The binder covers a face of the target built largely from the exposed backbones of β-strands, with greasy side chains between them and charged residues around the rim. The target is an ABC transporter domain-containing protein from bacteria; domains of this family use ATP to power transport. The structures here are computed, and so are the binding changes: they are a model's predictions, and nobody has observed them in an experiment.

Target sequence: MPDESFLYEKLSGREFLQFVAEMRGLSRAETADGIAREVERFDLADYLDDLIESYSHGMKQRLVFASALVHDPPVLVVDEPTVGLDPRSVRLVKDLMRARAAAGKIVFMSTHTLSIAEEVADRIGIIDRGNLNFLGTLDKLRDEMSLQQRSLEHLFLELTAEDDCHGNPARGAPS

Starting binder sequence: PPLAGFAFGDDGGAVPSIIFSEDDEDLDPEERRRLLRRAAERMLEELAEENPSFSRSLLDDAVFLSFRR

Backbone model:
Amino acid sequence: MPDESFLYEKLSGREFLQFVAEMRGLSRAETADGIAREVERFDLADYLDDLIESYSHGMKQRLVFASALVHDPPVLVVDEPTVGLDPRSVRLVKDLMRARAAAGKIVFMSTHTLSIAEEVADRIGIIDRGNLNFLGTLDKLRDEMSLQQRSLEHLFLELTAEDDCHGNPARGAPS
Amino acid sequence: PPLAGFAFGDDGGAVPSIIFSEDDEDLDPEERRRLLRRAAERMLEELAEENPSFSRSLLDDAVFLSFRR
Repeated sequence: MPDESFLYEKLSGREFLQFVAEMRGLSRAETADGIAREVERFDLADYLDDLIESYSHGMKQRLVFASALVHDPPVLVVDEPTVGLDPRSVRLVKDLMRARAAAGKIVFMSTHTLSIAEEVADRIGIIDRGNLNFLGTLDKLRDEMSLQQRSLEHLFLELTAEDDCHGNPARGAPS
Repeated sequence: PPLAGFAFGDDGGAVPSIIFSEDDEDLDPEERRRLLRRAAERMLEELAEENPSFSRSLLDDAVFLSFRR
């Protein structure tokens, strides 16, 4: 099958949302309601009928979010939803996360940005070297760091630091 | 709230987060998705022990979205 992102660019934003809603089995009324809701949420109205190929990167990301939400799923898992976004778009993502949670829906989000996790997360999992090394509340993590006389900021810098000494196997550096 | 809150069917909400270390950012997309699903399953299982209305079967209807290449 062709790359989905390639096919998306030959559609308008509206056509793409309609296609996704049909794939999810939404009725005509559910499709109209879902599209209207997400178009308003992501402020898509001004370019919804333009071809996706004309969208900026941020416009495409908003459309991808809208497509994931048109059928109102019970759980959304998002990998790095704020990477490369301007501050206004980051706010929209944060507001989405809170709105979904307030509606009784579940959002799991990966991020490598501590301030985002602190702002919106109730529980944090820390994956390091392919292992889930911590799972719990921010309060529990802060308590553990306090016993070690360390800060969350210091821990986060250690976990997210870019460093050739971390055994990058693609470069053949000695380990 | 004194406990982490998943809001199933009420207006109280939570957004669980999964933080990757820099080393795990080099994982291929399939491996990252598998780790994210495992973390989500673990979080739901812990909540189910506290509140049986939480269920890892909710992930059967989950949408996975990635903004990485």

Three target strands matter most: Val75 to Asp79, Ile106 to Thr111, and Arg123 to Asp128. The binder's first strand (residues 14 to 20) runs between the last two and hydrogen-bonds to both through its backbone. Its second strand (63 to 66) pairs with the first. Its long helix 1 lies across all three, with greasy residues facing Phe108 and acidic ones near Arg123. Each design below changes the running best, which starts as the sequence above.

## Design 1: A4Y + I18L

Variant A4Y + I18L is predicted to be affinity-preserving, so the running best stays as it is. Binder residue 4 lies in a loop away from the target, and neither Ala nor Tyr makes a lasting contact there. Ile18, in strand 1, packs on the target's Ile127, while its backbone bonds with Met109 and Thr111. Leu18 keeps all of this and adds packing on Ser110. The likely reason for the tie is that Leu and Ile are similar in size and greasiness.

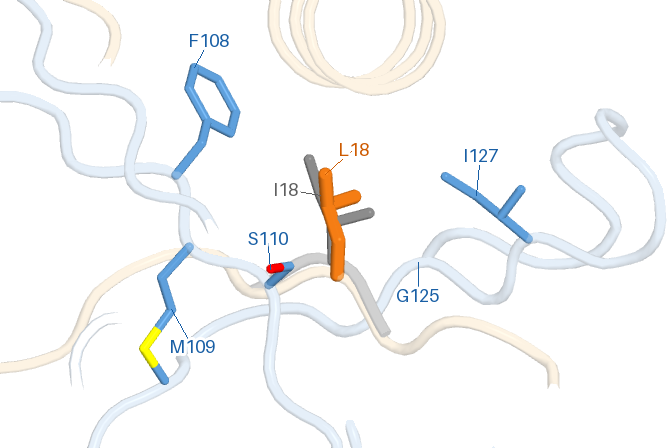
Close-up of I18L, with the old side chain in gray, the new one in orange and the target's Phe108, Met109, Ser110, Gly125 and Ile127 in blue. Here and below, any dashes link polar atoms that lie close in one sampled model; a bond that most other predictions lack is treated as absent in the text.

## Design 2: P16S + S17R + L65E

Against the running best, P16S + S17R + L65E likely wins on binding, and it becomes the new running best. In strand 1, Pro16 packs on the target's Phe108 and bonds with Met109 through its backbone. Ser16 keeps both and adds a backbone bond with Val107, perhaps because proline limits strand pairing and serine does not. Arg17 reaches Thr111, Leu114 and Ala117, which Ser17 does not touch. In strand 2, Glu65 gives up Leu65's packing on Phe65, Ala68 and Leu76 but keeps the backbone pairing. The mutations arrive together, so their separate shares are unknown.

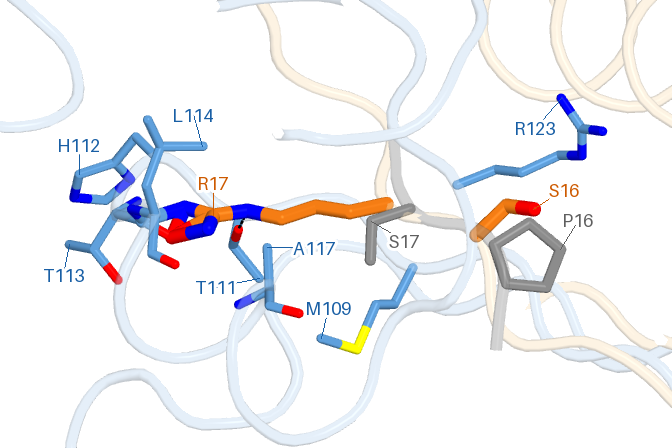
Close-up of S17R and P16S, with the target's Met109, Thr111, His112, Thr113, Leu114, Ala117 and Arg123.

## Design 3: V63S

What is modeled in this case is V63S, and it appears to leave binding to the target unaffected; the mutation is not carried forward. Val63, in strand 2, packs on the target's Ala68, Pro73 and Leu76. Ser63 keeps only Ala68 but gains a side-chain hydrogen bond to that residue's backbone. The strand pairing with Val75 and Val77 holds. A polar contact may be making up for the lost greasy ones.

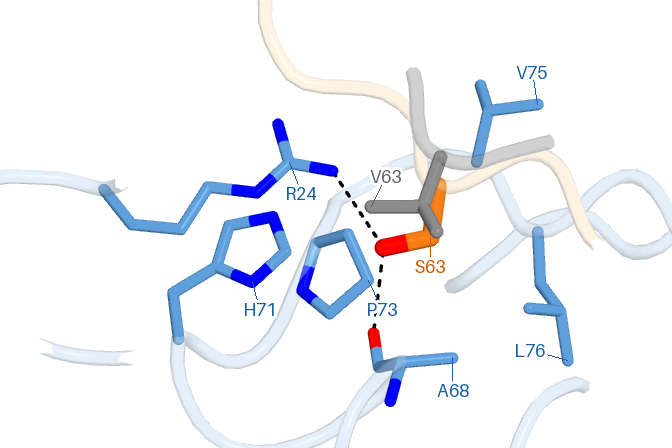
Close-up of V63S, with the target's Arg24, Ala68, His71, Pro73, Val75 and Leu76.

## Design 4: A40V + L44M

Looking at A40V + L44M, the predicted binding verdict is favorable, and this is the new running best. Both residues sit on the greasy face of helix 1. Ala40 packs on the target's Phe108, and the larger Val40 reaches Val77 as well. Leu44 also packs on Phe108, and Met44 adds Ile106. Fuller greasy packing is a plausible reason for the gain, though the pair cannot be separated.

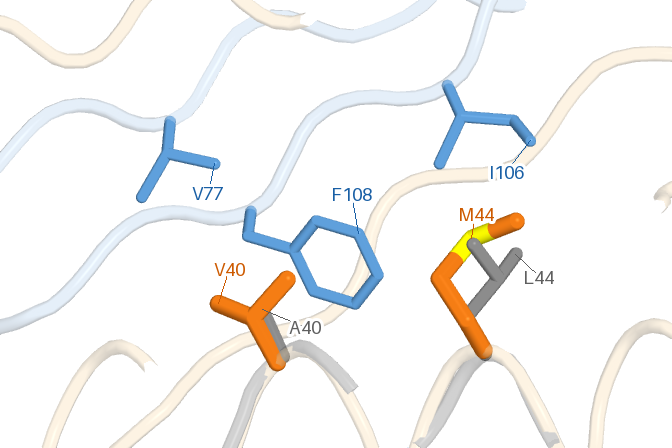
Close-up of L44M and A40V, with the target's Val77, Ile106 and Phe108.

## Design 5: D11N

With D11N applied, binding to the target is presumably maintained, and the running best stays. Asp11 is in the loop before strand 1, where it packs on the target's Ala101 and Ala102 and bonds with Gly104 through its backbone. Asn11 has only a fleeting brush with the two alanines. Since the prediction hardly moves, these edge contacts probably contribute little.

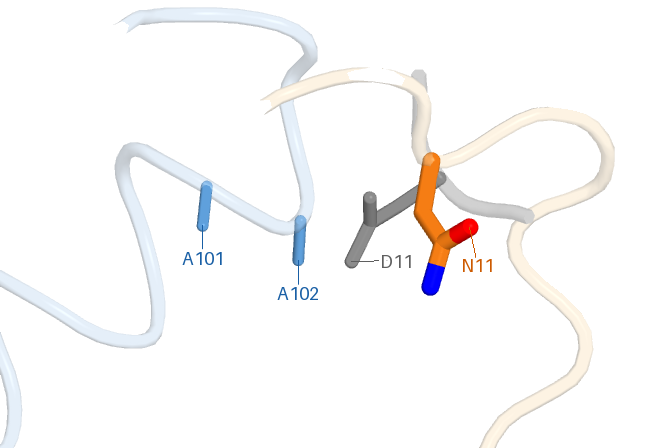
Close-up of D11N, with the target's Ala101 and Ala102.

## Design 6: F8Y + E25A + F64H

It is F8Y + E25A + F64H whose predicted consequences for binding are reported here: binding worsens by a large margin, and the mutations are dropped. Tyr8 gains packing on the target's Pro74 and Ile106. Glu25 has little to lose, with only slight contact to His112. Phe64, in strand 2, packs on Val77, and His64 loses that contact. Histidine is more polar than phenylalanine, which may suit this greasy spot poorly. The whole binder also shifts on the target, so no single mutation can be blamed.

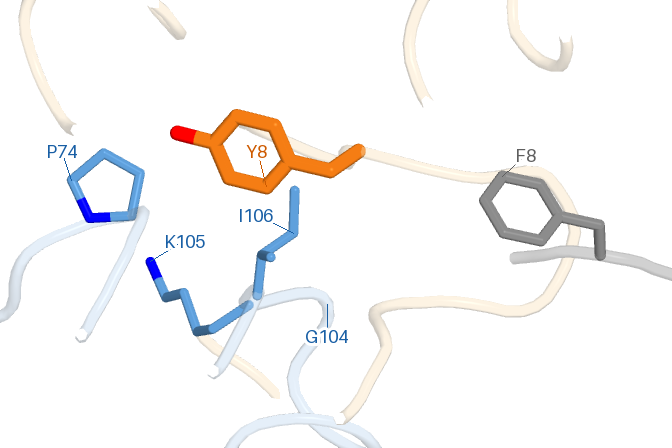
Close-up of F8Y, the old binder laid onto the new pose, with the target's Pro74, Gly104, Lys105 and Ile106.

## Design 7: F20G

Variant F20G is predicted to be affinity-lowering, and the running best is unchanged. Phe20, at the end of strand 1, packs on the target's Ser110 and Ile127 and bonds with Thr111 through its backbone. Gly20 keeps none of these contacts, and the binder shifts. This mutation is tested alone, so the predicted loss belongs to it; glycine simply has no side chain with which to fill the space.

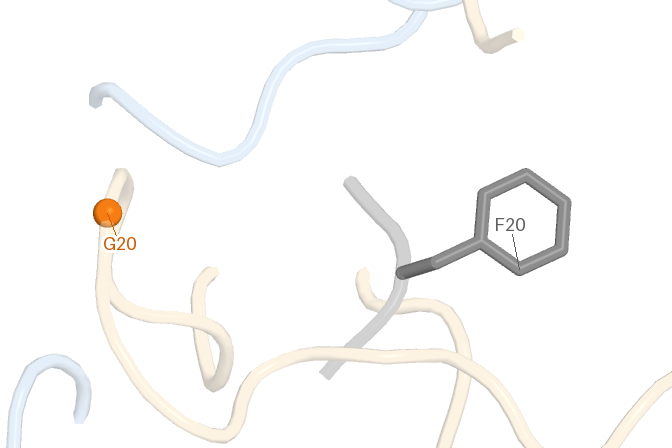
Close-up of F20G, the old binder laid onto the new pose, with no target residue close enough to be drawn.

## Design 8: I19V + E50R + F67H

Against the running best, I19V + E50R + F67H likely loses on binding, and it is set aside. Ile19, in strand 1, packs on the target's Leu114 and Leu159; the shorter Val19 keeps only the backbone pairing. Glu50, on helix 1, forms a salt bridge with Arg123, whereas Arg50 places like charges close together. Phe67, just after strand 2, packs on Gln61, Val64, Phe65, Val78 and Pro81, of which His67 keeps only Phe65 and Pro81. Each change could hurt, and the design does not show which does.

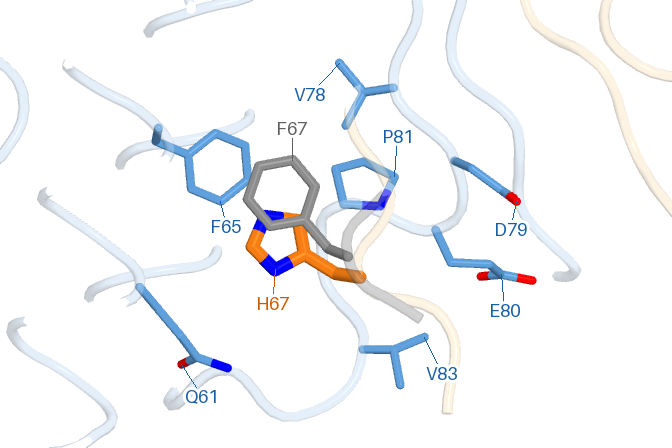
Close-up of F67H, with the target's Gln61, Phe65, Val78, Asp79, Glu80, Pro81 and Val83.

## Design 9: I18A + A62S + R69M

What is modeled in this case is I18A + A62S + R69M, and it appears to impair binding to the target severely; the running best stands. Ile18 now packs on the target's Phe108, Ser110 and Ile127. Ala18 loses all of that packing and keeps the backbone bonds. Ser62 still packs on Val75, as Ala62 does, and residue 69 is marginal in either form. The small size of alanine is therefore the likeliest problem, though the mutations are not tested apart.

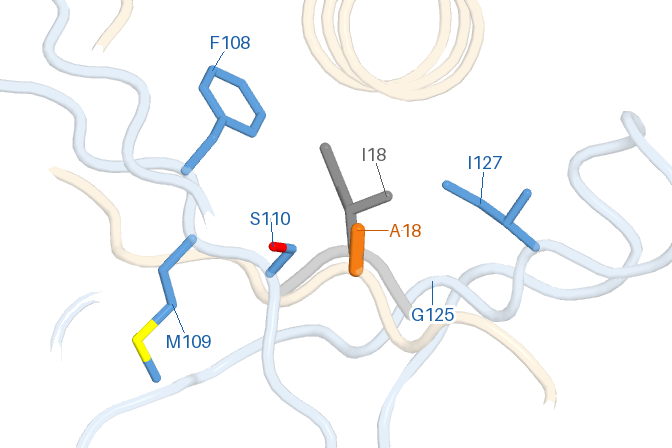
Close-up of I18A, with the target's Phe108, Met109, Ser110, Gly125 and Ile127.

## Design 10: I19K + A62L

Looking at I19K + A62L, the predicted binding verdict is strongly unfavorable, and neither mutation is kept. Ile19 packs on the target's Leu114 and Leu159, and Lys19 loses both while its backbone pairing survives. Leu62 adds Val77 to the existing contact with Val75. A charged side chain in a greasy pocket is the probable cause, although A62L is not ruled out.

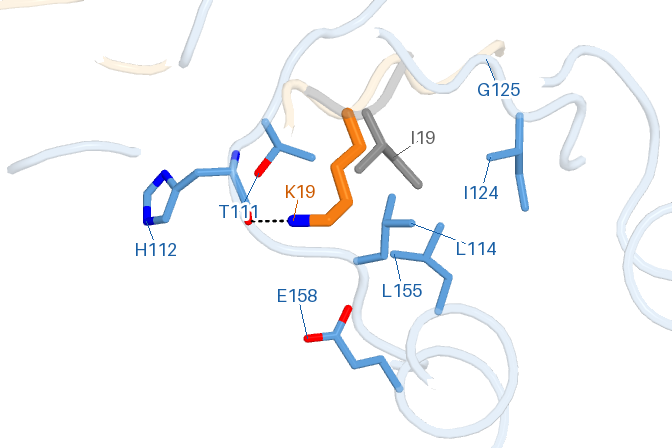
Close-up of I19K, with the target's Thr111, His112, Leu114, Ile124, Gly125, Leu155 and Glu158.

## Design 11: S21G + V63S + F64Y

With S21G + V63S + F64Y applied, binding to the target is presumably maintained, and the running best remains. Ser21, just past strand 1, hydrogen-bonds to the target's Asp128; Gly21 loses that but keeps the backbone bond with Ile127. Ser63 trades packing on Leu76 for hydrogen bonds to His71 and to the backbone of Ala68. Tyr64 still packs on Val77 as Phe64 does, perhaps because it too is a large aromatic.

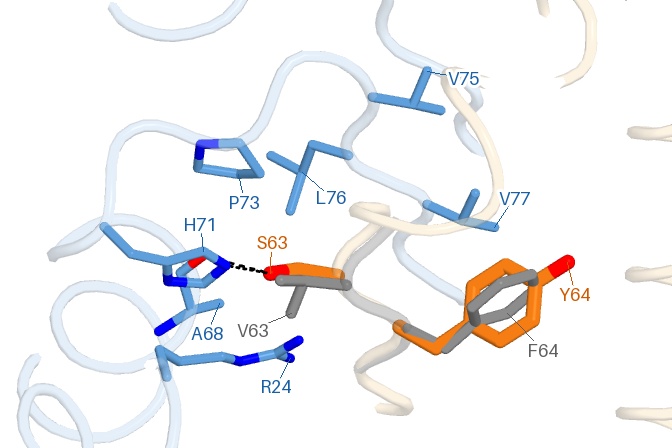
Close-up of V63S and F64Y, with the target's Arg24, Ala68, His71, Pro73, Val75, Leu76 and Val77.

## Design 12: V40Y

It is V40Y whose predicted consequences for binding are reported here: binding worsens greatly, and Val40 stays. Tyr40 still packs on the target's Val77 and Phe108, just as Val40 does, so its own contacts do not explain the drop. Nearby, however, the binder's Ile18 loses Phe108 and Leu36 loses Val77. Tyrosine may be too bulky here and crowd its neighbors.

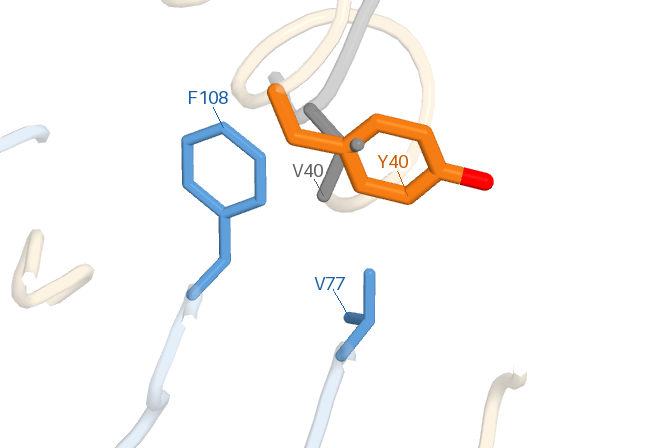
Close-up of V40Y, with the target's Val77 and Phe108.

## Design 13: D24N + L36G + F64N

Variant D24N + L36G + F64N is predicted to be strongly affinity-lowering, and it is discarded. In the running best, Asp24 bonds to the backbones of the target's Asp128, Arg129 and Gly130; Leu36 packs on Val77 and Asp79; and Phe64 packs on Val77. The model cannot place the mutated binder reliably, so the new contacts cannot be read. Losing two large greasy side chains may contribute, but the share of each mutation is unknown.

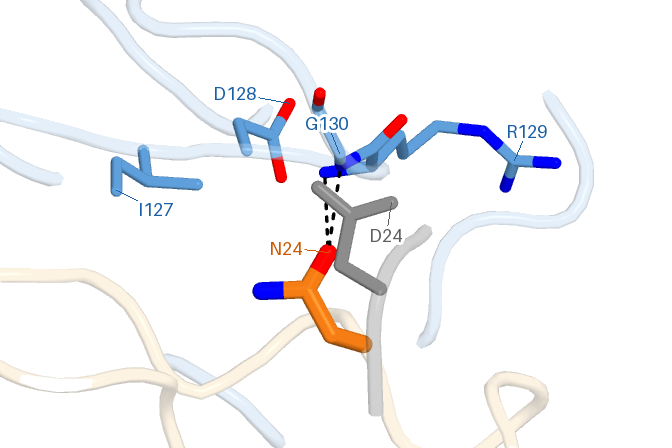
Close-up of D24N, with the target's Ile127, Asp128, Arg129 and Gly130.

## Design 14: D11E

Against the running best, D11E likely ties on binding, so Asp11 stays. Glu11 loses the packing on the target's Ala101 and the backbone bond with Gly104, leaving faint contact with Ala102 and Gly104. As with Asn11, the prediction barely responds, which again suggests that this loop position is tolerant.

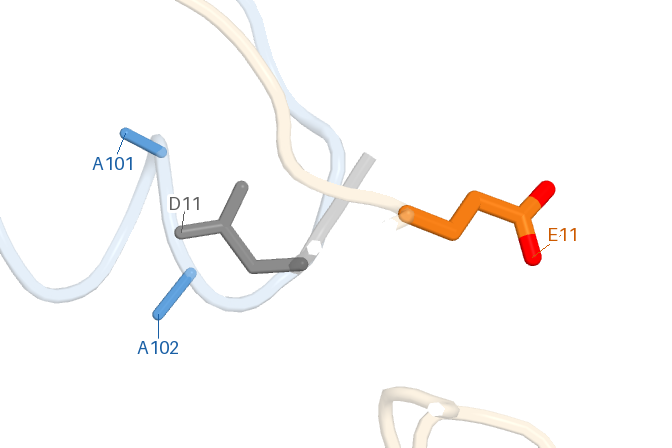
Close-up of D11E, with the target's Ala101 and Ala102.

## Design 15: R37W

What is modeled in this case is R37W, and it appears to enhance binding to the target; it becomes the new running best. Arg37, on helix 1, makes no lasting contact, and Trp37 only grazes the target's Val77. Nearby, the binder's Arg33 now packs on Met1 and Phe64 on Asp79. The mutation is alone, so the predicted gain is its own, but these modest contacts do not fully explain it.

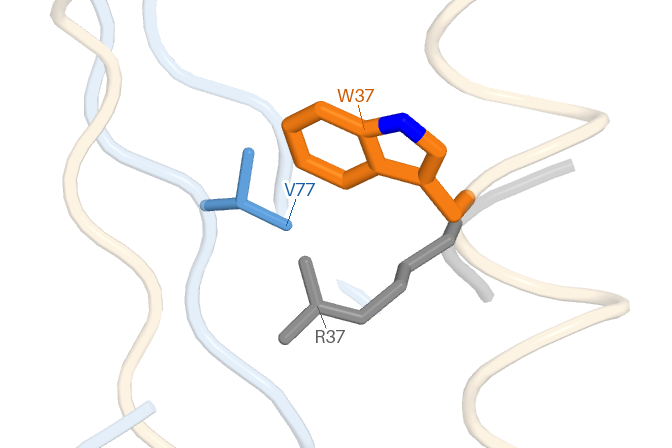
Close-up of R37W, with the target's Val77.

## Design 16: A14E + R17A + I19L

Looking at A14E + R17A + I19L, the predicted binding verdict is favorable, and all three mutations carry forward. Glu14 keeps Ala14's backbone bonds with the target's Lys105 and Val107 and adds a salt bridge with Arg123, though it also sits near the like-charged Asp122. Ala17 gives up Arg17's contacts with Thr111 and packs on Ala117. Leu19 packs on Thr111, Leu114, Ile124, Ile126 and Leu159, where Ile19 has lately kept only backbone bonds. New charge pairing and greasy packing probably help, in unknown proportions.

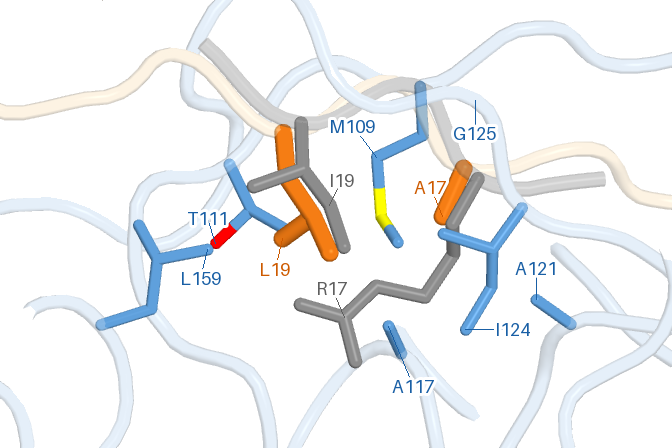
Close-up of R17A and I19L, with the target's Met109, Thr111, Ala117, Ala121, Ile124, Gly125 and Leu159.

## Design 17: E14H + E25T + S66K

With E14H + E25T + S66K applied, binding to the target is presumably reduced, and the running best holds. His14 loses the salt bridge with the target's Arg123. Residue 25 has little contact either way. Lys66, in strand 2, still packs on Asp79 but loses Ser66's hydrogen bonds to Asp79 and Glu4. The binder's Arg33 also loses its salt bridge with Asp3. The missing charge pairs are a reasonable suspect, but the mutations are not separated.

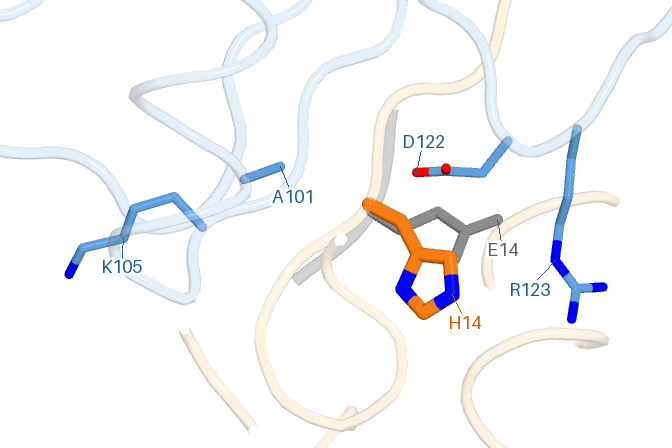
Close-up of E14H, with the target's Ala101, Lys105, Asp122 and Arg123.

## The best design

The overall best is design 16. Relative to the start it carries A14E + P16S + S17A + I19L + R37W + A40V + L44M + L65E, and its predicted binding is far better.

Final binder sequence: PPLAGFAFGDDGGEVSAILFSEDDEDLDPEERRRLLWRAVERMMEELAEENPSFSRSLLDDAVFESFRR

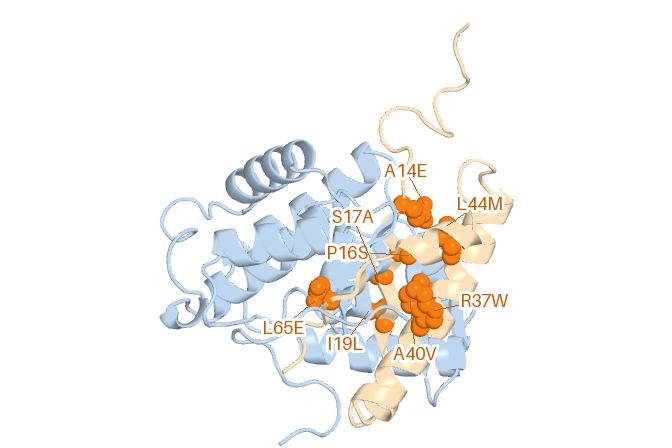
The whole final complex, with the target in pale blue, the binder in pale orange and the side chains that differ from the start as orange spheres.

## What this target wants from a binder

The predictions favor a strand that pairs by its backbone with both target strands, Ile106 to Thr111 and Arg123 to Asp128, and carries greasy side chains at binder positions 18, 19 and 20. Position 18 accepts Ile or Leu, while Ala appears in a much weaker design. Position 19 does well as Leu; Val and especially Lys appear in losing designs. Position 20 needs more than Gly, and Phe serves well.

On helix 1, medium-sized greasy residues suit the surface around Val77, Ile106 and Phe108: Val at 40 and Met at 44, which arrive together. Tyr at 40 is predicted to be far too much. Trp at 37 helps on its own, for reasons the contacts leave partly open.

In strand 2, position 64 seems to want an aromatic, Phe or Tyr, since His and Asn appear only in much weaker designs. Position 63 tolerates Val or Ser.

Around the target's Arg123, acidic side chains are favored: Glu at 14, 46 and 50. His at 14 and Arg at 50 both sit in losing designs, though never alone. The loop at position 11 matters little, as Asp, Asn and Glu come out about equal.

What to avoid, then, is charge or missing bulk in the greasy strand positions, excess bulk at position 40, and positive charge facing Arg123.